RimI is an acetyltransferase that modifies the N-terminus of ribosomal protein S18. The site addressed here combined its N-terminal strand and the acidic loop after it with a neighbouring patch of aromatic side chains. All structures and effects on binding described below were computed, and none was measured.

Target sequence: MIRIVGPDDWAEWRDLRLAALRDAPSAFTATLADWHDAPERRWRDRLANSFNVVADLDGRAVGMATGFPRDGEVELGTLWVAPHARGRGVGEALVRAVLSWAQDRRVTLRVADHNTAAEALYRRLGFTGYGRLEYQTESRPPI

Starting design, a 66-residue helical minibinder: MTYTEEDFEEVIAQYPPELQERFRKVALEVMEKNGMSVNSFLHLHKGMAGMTPLGKIEFMEKFLQQ

Modelled complex:
Amino acid sequence: MIRIVGPDDWAEWRDLRLAALRDAPSAFTATLADWHDAPERRWRDRLANSFNVVADLDGRAVGMATGFPRDGEVELGTLWVAPHARGRGVGEALVRAVLSWAQDRRVTLRVADHNTAAEALYRRLGFTGYGRLEYQTESRPPI
Amino acid sequence: MTYTEEDFEEVIAQYPPELQERFRKVALEVMEKNGMSVNSFLHLHKGMAGMTPLGKIEFMEKFLQQ
């Protein structure tokens, strides 16, 4: 199940975010050192300015993603799925929730060079490009 | 900033009259299904400012069906 979260859900979000930074530090530009001592207000502000979703599996939060509004576009980021929940469609469900919220806006993301699993997921869902990927709609066939 | 139930009523009042009850209903259902406070919901709603009133309602209705 995908849930939308906001500033008052900051403690649950913090726990997922810190778990993600411990699990896969090379997958994110944010660092554990920068966030592990962040006060409540910083977490609330992080959630106030973006579209944030959590995936629940067996009554537990196991993943998250964010859509960041950027000058009429959306940047997808903060995508993580706990190791025990991988290979079960959770990452796809998180990305599709951000795409649904973005509607007609351009959606882009950055994927780390060696994060081949995330890159494979994005390409399967219709993202293309180099370095920075962009979501391609199916409105017209390619020429 | 922390939004209140009074702010929620003000947001509803800004919708076209024919959409106000439909918006109220879907907003309350989104809050319940997601365990959202009114403050968290109004932050979500502010982030949809680029959508039309009908577009916001339809997004939320579609989200509840998934």

In the starting model, binder Asn34, Met36, Leu44 and Phe63 gathered around target Ile4, while binder Phe59 lay against target Phe51, Ser100 and Trp101. Binder Ser37, Asn39 and Ser40 hydrogen-bonded to target Asp8. Each candidate was made by mutating the best design so far and was compared with it.

The first candidate combined Ser40→Gly and Leu44→Ile in helix 3 and ranked far lower than the starting design. Ser40 had touched target Gly6 and bonded to the Asp8 backbone, while Leu44 had rested on target Ile4 and Phe51. The mutant could not be placed reliably. Glycine lacks the hydroxyl and both replacements are less favourable in a helix, so either could have contributed.

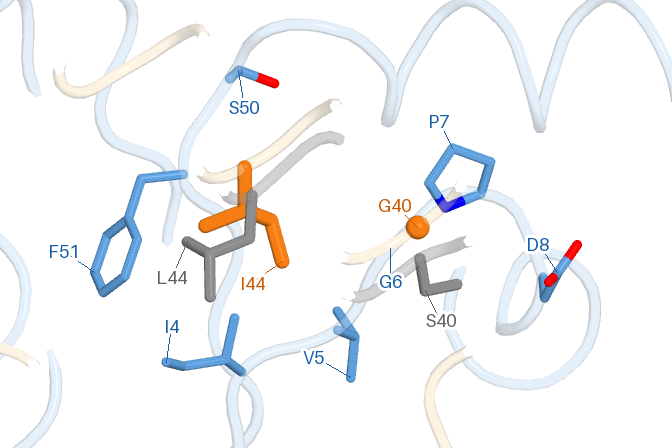
Ser40→Gly and Leu44→Ile near target Ile4, Gly6, Asp8 and Phe51, with old side chains in gray, new ones in orange and target residues in blue. Dashes in these pictures mark polar contacts in a single prediction; a bond that most other predictions lack is treated as absent in the text.

With Leu44→Glu alone, predicted binding was greatly reduced. No dependable model of the complex emerged. The leucine had covered nonpolar side chains, target Ile4 and Phe51, and a carboxylate there would probably have had to shed water without gaining a polar partner.

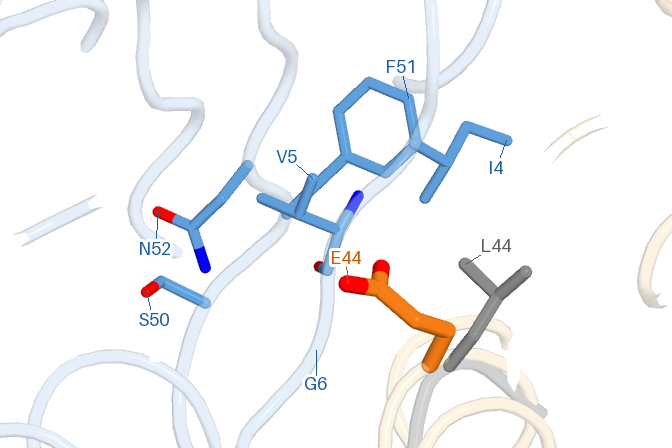
Leu44→Glu, overlaid on the earlier design's pose, beside target Ile4 and Phe51.

Phe63→Ile, in helix 4, also ranked far lower. The phenylalanine had lain across target Ile2 and Ile4, whereas isoleucine only grazed target Ile4 and Ser100. Nearby, binder Phe59 exchanged its contacts with target Phe51 and Ser100 for contact with Gln103. The shorter, branched side chain apparently could not fill the ring's space, despite being hydrophobic.

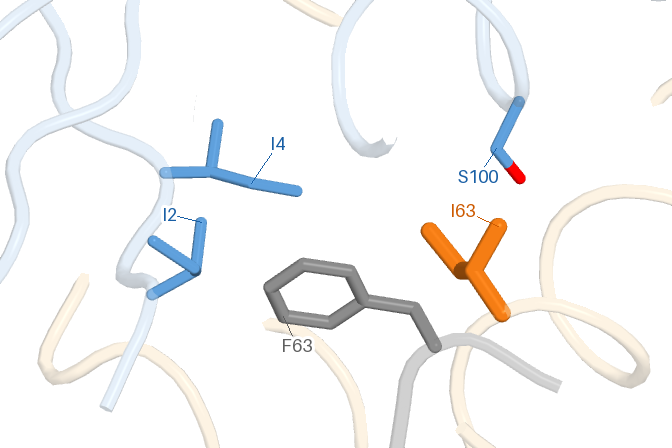
Phe63→Ile with target Ile2, Ile4 and Ser100.

A candidate carrying Gly55→Ser and Phe63→Met, both in helix 4, was predicted to bind more weakly. Gly55 had just brushed target Gln103, and serine found no lasting partner. Methionine kept target Ile4 but lost Ile2, and binder Phe59 again left target Phe51 for Gln103. A flexible chain may have replaced the ring only in part, although its effect was not separated from the serine's.

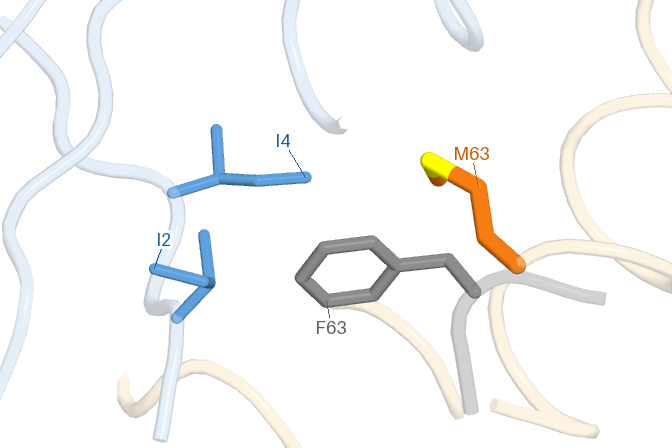
Phe63→Met beside target Ile2 and Ile4.

Lys33→Met, in helix 2, improved predicted binding and was carried forward in the best design so far. Both side chains lay against target Met1, so the contacts did not explain the gain. An uncharged, nonpolar residue may simply have been a better neighbour for that methionine.

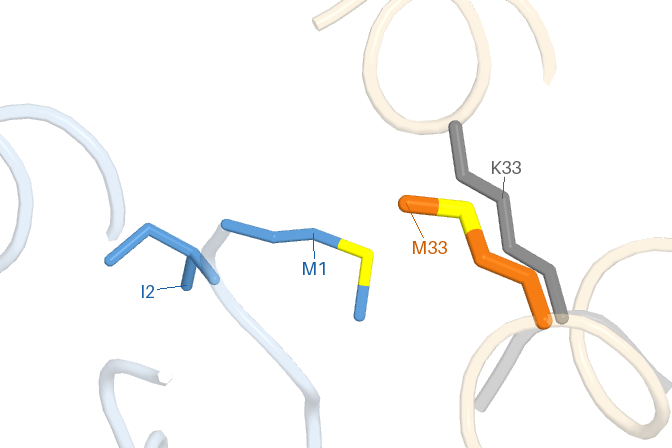
Lys33→Met next to target Met1 and Ile2.

At the binder's C-terminus, Gln66→Phe ranked far below the Met33 design. Glutamine had both touched target Ile2 and hydrogen-bonded to its backbone. Phenylalanine still touched Ile2 and reached target Arg96 and Ala97, but the bond was gone. Binder Asn34, Phe59 and Phe63 also lost contact with target Arg3, Phe51 and Ile2, respectively, suggesting that the ring was accommodated at the expense of the existing fit.

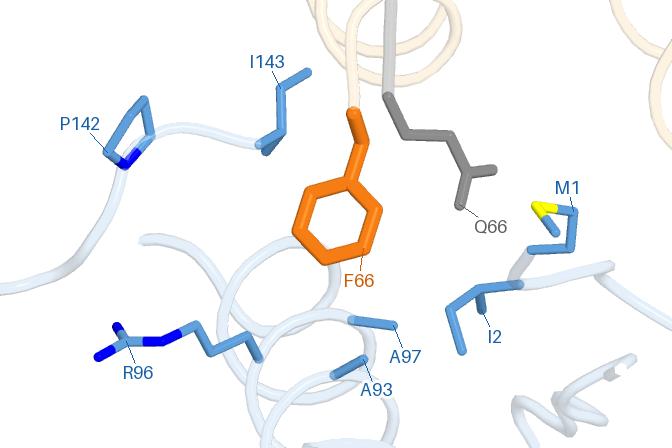
Gln66→Phe among target Ile2, Arg96 and Ala97.

Predicted binding was sharply reduced by Phe59→Lys in helix 4. The ring had sat against target Phe51, Ser100 and Trp101, and the lysine variant had no well-defined bound position. A narrow, charged side chain was presumably a poor cover for this largely aromatic surface.

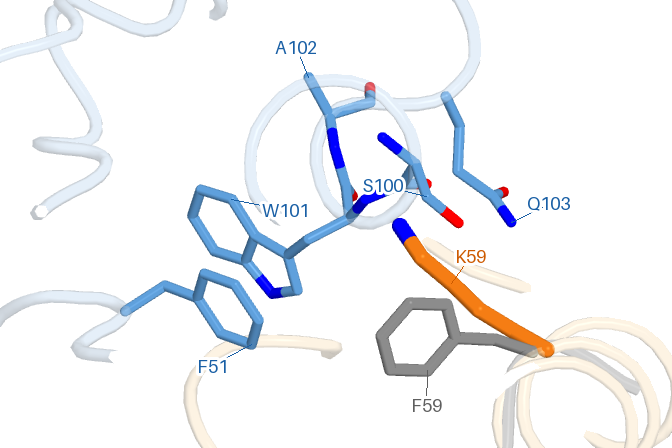
Phe59→Lys, overlaid on the earlier design's pose, with target Phe51, Ser100 and Trp101.

Asn34→Met in helix 2, together with Phe63→Tyr, was far inferior by the score. Asn34 had touched target Arg3 and Ile4 and bonded to the Ile4 backbone, while Phe63 had spanned target Ile2, Arg3 and Ile4. The new complex was too uncertain to interpret. A methionine side chain cannot replace the amide's hydrogen bond, and tyrosine brings a hydroxyl to a mostly nonpolar contact, so either could have been responsible.

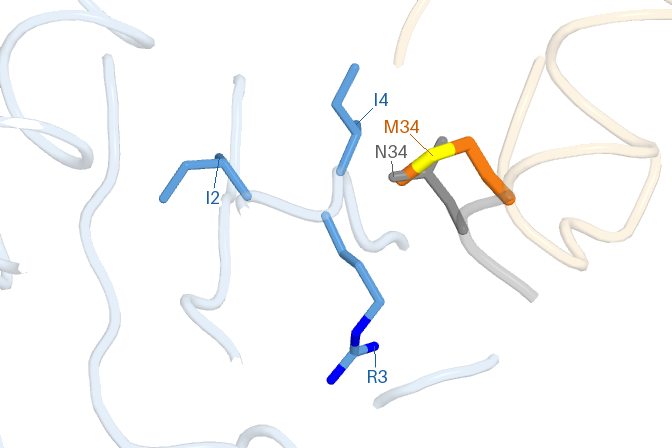
Asn34→Met along target Ile2, Arg3 and Ile4.

The Phe59→Arg candidate was predicted to bind far more weakly. The phenylalanine's contacts with target Phe51, Ser100 and Trp101 gave way to an unreliable placement of the binder. Although arginine can stack on aromatic rings, it fared like lysine, which suggested that this patch disfavoured a long, positively charged residue.

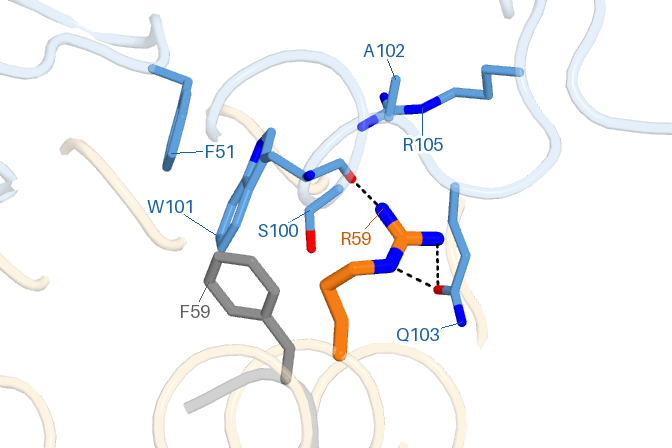
Phe59→Arg near target Phe51, Trp101, Gln103 and Arg105.

Pairing Met33→Glu with Phe63→Thr gave a candidate that ranked much lower. It yielded no trustworthy bound arrangement. Glutamate returned a charge to the position beside target Met1, and threonine put a small polar group where a ring had covered target Ile2 through Ile4. Both plausibly cost nonpolar contact, but their shares could not be distinguished.

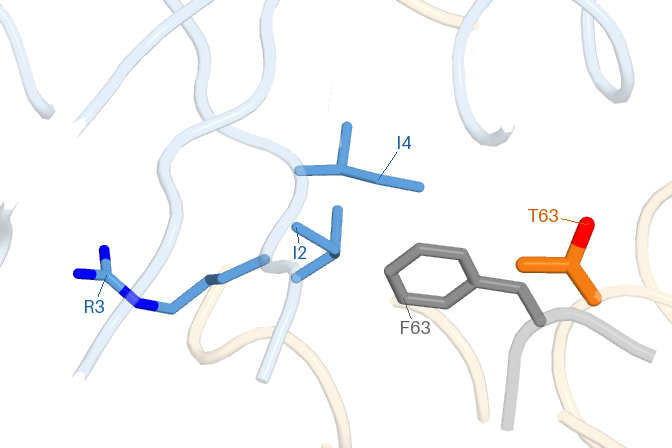
Phe63→Thr with target Ile2, Arg3 and Ile4.

Met36→Val, in the loop before helix 3, and Ser40→Asn together greatly reduced predicted binding. Valine scarcely reached target Ile4, on which methionine had rested, and binder Asn34 lost its hold on target Arg3 and Ile4, including the backbone bond. Asn40 kept the serine's contacts and added a hydrogen bond to target Asp9. Binder His43 and Lys46 also gained contact with target Asn49, and binder Met48 with target Trp101. These additions apparently did not compensate for a looser fit along the N-terminal strand.

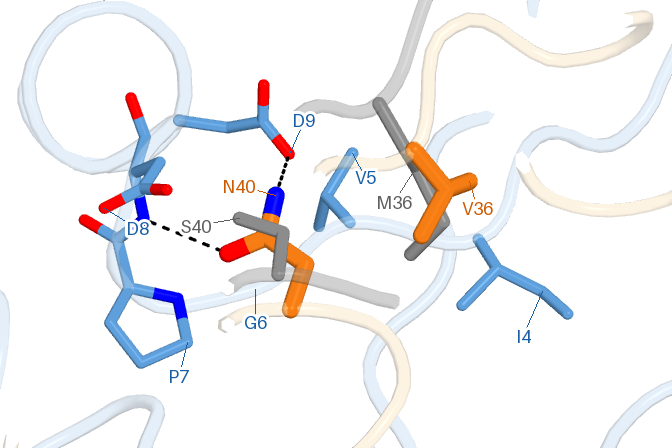
Met36→Val and Ser40→Asn beside target Ile4, Gly6, Asp8 and Asp9.

Gln66→Tyr was far inferior by the score. Tyrosine stayed against target Ile2, touched Ala97 and bonded to the backbone of target Ala93, but the glutamine's bond to the Ile2 backbone disappeared, as did the contact of binder Phe63 with target Arg3. Both aromatic replacements had thus given up the same hydrogen bond, pointing to it as a likely anchor for the binder's end.

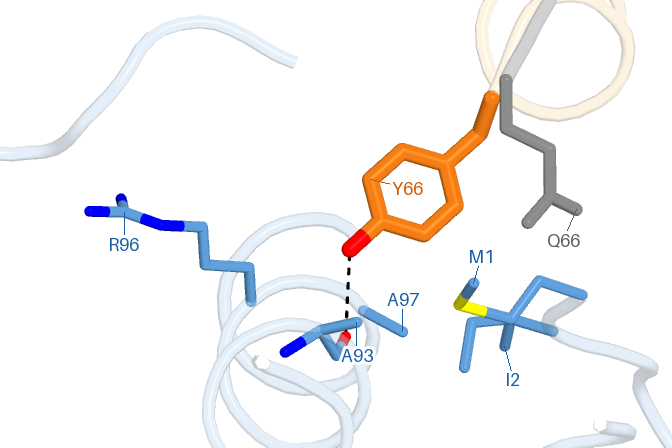
Gln66→Tyr with target Ile2, Ala93 and Ala97.

The Leu44→Phe candidate was predicted to bind more tightly and became the best design so far. Like leucine, phenylalanine contacted target Ile4 and Phe51. Binder Met48 now reached target Trp101, while binder Phe63 lost target Arg3. The larger, flat side chain probably filled this hydrophobic space more completely and offered target Phe51 an aromatic partner.

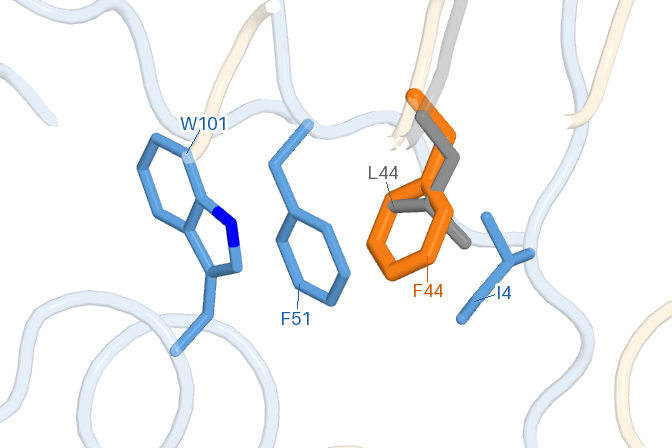
Leu44→Phe among target Ile4, Phe51 and Trp101.

Enlarging the same residue again, with Phe44→Trp, strongly reduced predicted binding. Tryptophan retained the contacts with target Ile4 and Phe51, and binder Ser40 gained a hydrogen bond to target Asp9, but binder Phe59 no longer touched target Phe51. The indole may have exceeded the available room and disturbed the neighbouring packing.

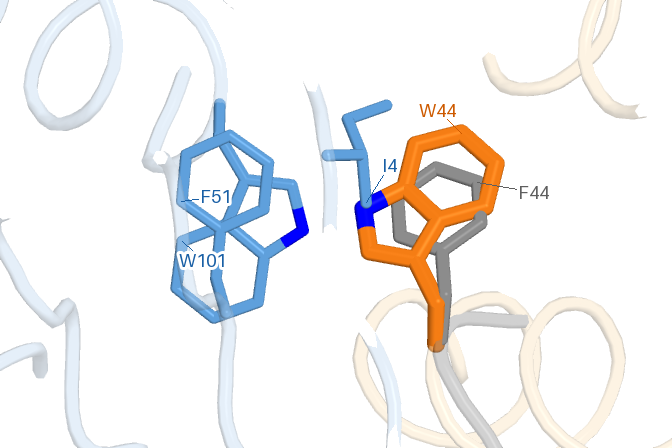
Phe44→Trp among target Ile4, Phe51 and Trp101.

Ser40→His with Phe59→Tyr ranked far below the Phe44 design. The binder's position became uncertain, so no new contacts could be assigned. Histidine may have been too bulky where serine had closely approached target Gly6 and the Asp8 backbone, while tyrosine added a hydroxyl near target Phe51, Ser100 and Trp101. This candidate alone could not separate the two effects.

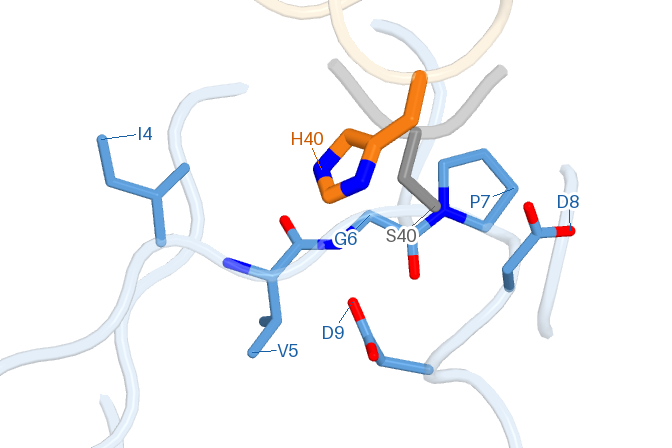
Ser40→His near target Gly6, Pro7, Asp8 and Asp9.

A candidate combining Ser40→Asn with the reversion Phe44→Leu was predicted to bind much more weakly. Asparagine again preserved the serine's contacts and bonded to target Asp9, and leucine still met target Ile4 and Phe51, but binder Ser37 lost its packing against target Asp8. Giving up the favourable phenylalanine probably explained part of the decline, and the extra hydrogen bond did not offset it.

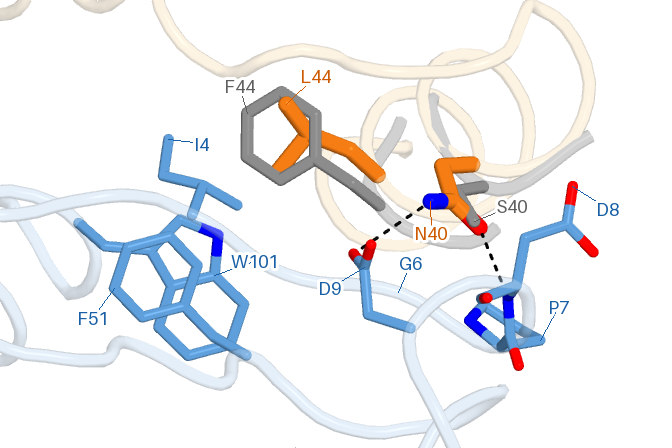
Ser40→Asn and Phe44→Leu with target Ile4, Asp8, Asp9 and Phe51.

Asn34→Trp ranked far lower. Tryptophan touched only target Arg3, losing the asparagine's contact with target Ile4 and its bond to that residue's backbone. Binder Met48 also parted from target Trp101. A compact amide appeared to suit the exposed backbone of this strand better than a large ring did.

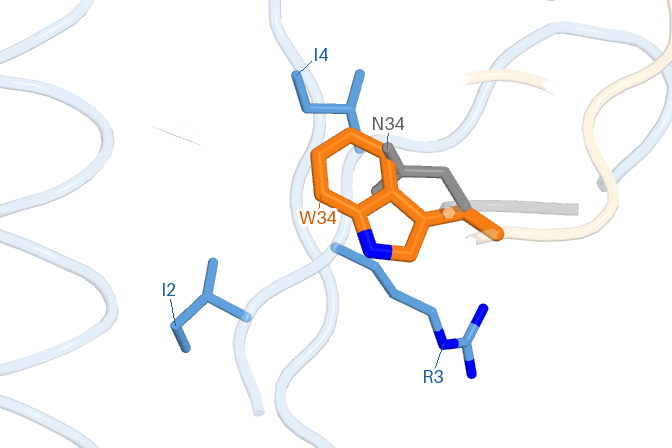
Asn34→Trp along target Ile2, Arg3 and Ile4.

Gly47→Asn in helix 3 and Met51→Trp in the following loop improved predicted binding, and both entered the best design so far. Glycine had only skimmed target Asn49, Trp101 and Arg105, whereas asparagine lay against Asn49 and hydrogen-bonded to the backbone of target Ala48 and Ser50. Tryptophan kept the methionine's contact with target Gln103 and added Trp101, and binder Lys46 gained a hydrogen bond to target Asn49. The benefit could have come from the polar network, the aromatic contact or both.

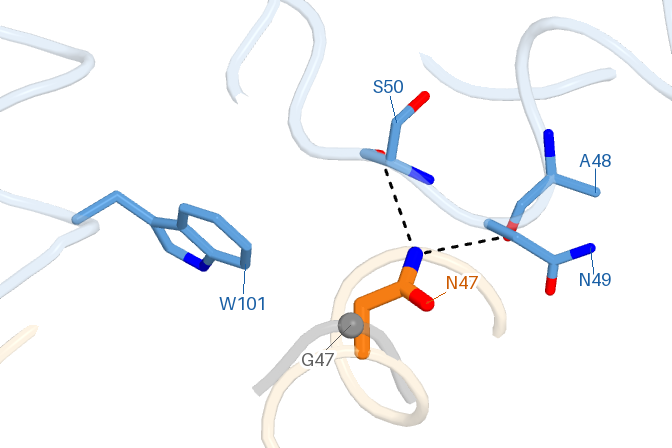
Gly47→Asn beside target Ala48, Asn49, Ser50 and Trp101.

Phe59→Tyr on its own left predicted binding about unchanged and was not retained. Tyrosine kept target Trp101 but not Phe51 or Ser100, and binder Met36 lost target Val5, so the contacts did not readily explain the neutral result. Given the lysine and arginine outcomes, an uncharged aromatic ring seemed to be what mattered. The result also cast suspicion on histidine in the earlier Ser40→His and Phe59→Tyr pair, although the surrounding sequence had since changed.

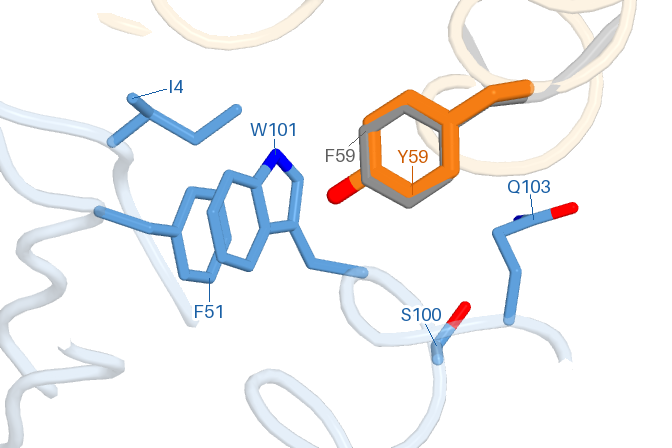
Phe59→Tyr with target Phe51, Ser100, Trp101 and Gln103.

The best design overall carried Lys33→Met, Leu44→Phe, Gly47→Asn and Met51→Trp. It ranked far higher than the starting design, and its interface was predicted with confidence.

Final sequence: MTYTEEDFEEVIAQYPPELQERFRKVALEVMEMNGMSVNSFLHFHKNMAGWTPLGKIEFMEKFLQQ

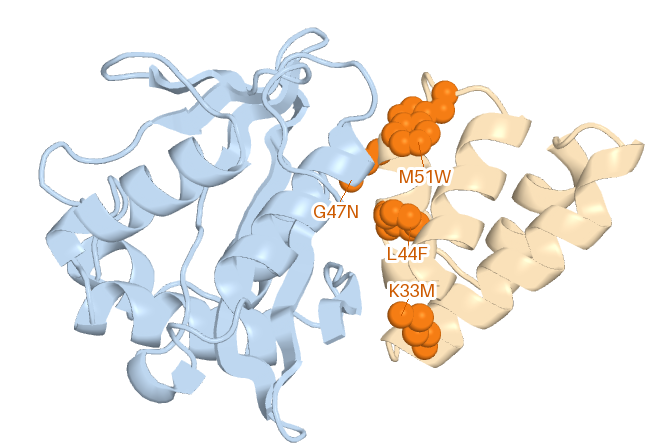
The whole final complex, with the target in pale blue, the binder in pale orange and side chains that differ from the start as orange spheres.

Overall, the predictions favoured a binder that covered target Ile2, Ile4, Phe51 and Trp101 with well-sized aromatic rings: phenylalanine at binder positions 44 and 63, and phenylalanine or tyrosine at 59. Methionine was preferred at binder position 33, beside target Met1. Around this core, the higher-ranking designs kept hydrogen bonds to the target backbone through binder Asn34, Ser40 and Gln66, with binder Ser37 and Asn39 engaging target Asp8 and binder Met36 resting on target Ile4. Binder Asn47 and Trp51, favoured as a pair, extended the interface over target Ala48 to Ser50 and Trp101.

The predictions argued against charged residues at binder positions 44 and 59, tryptophan at 44, smaller side chains at 63, and large rings in place of the amides at 34 and 66. Replacements of binder Ser40 also fared poorly, though each came with a second mutation. New contacts were favoured when the core packing and the backbone hydrogen bonds along the target's N-terminal strand stayed in place.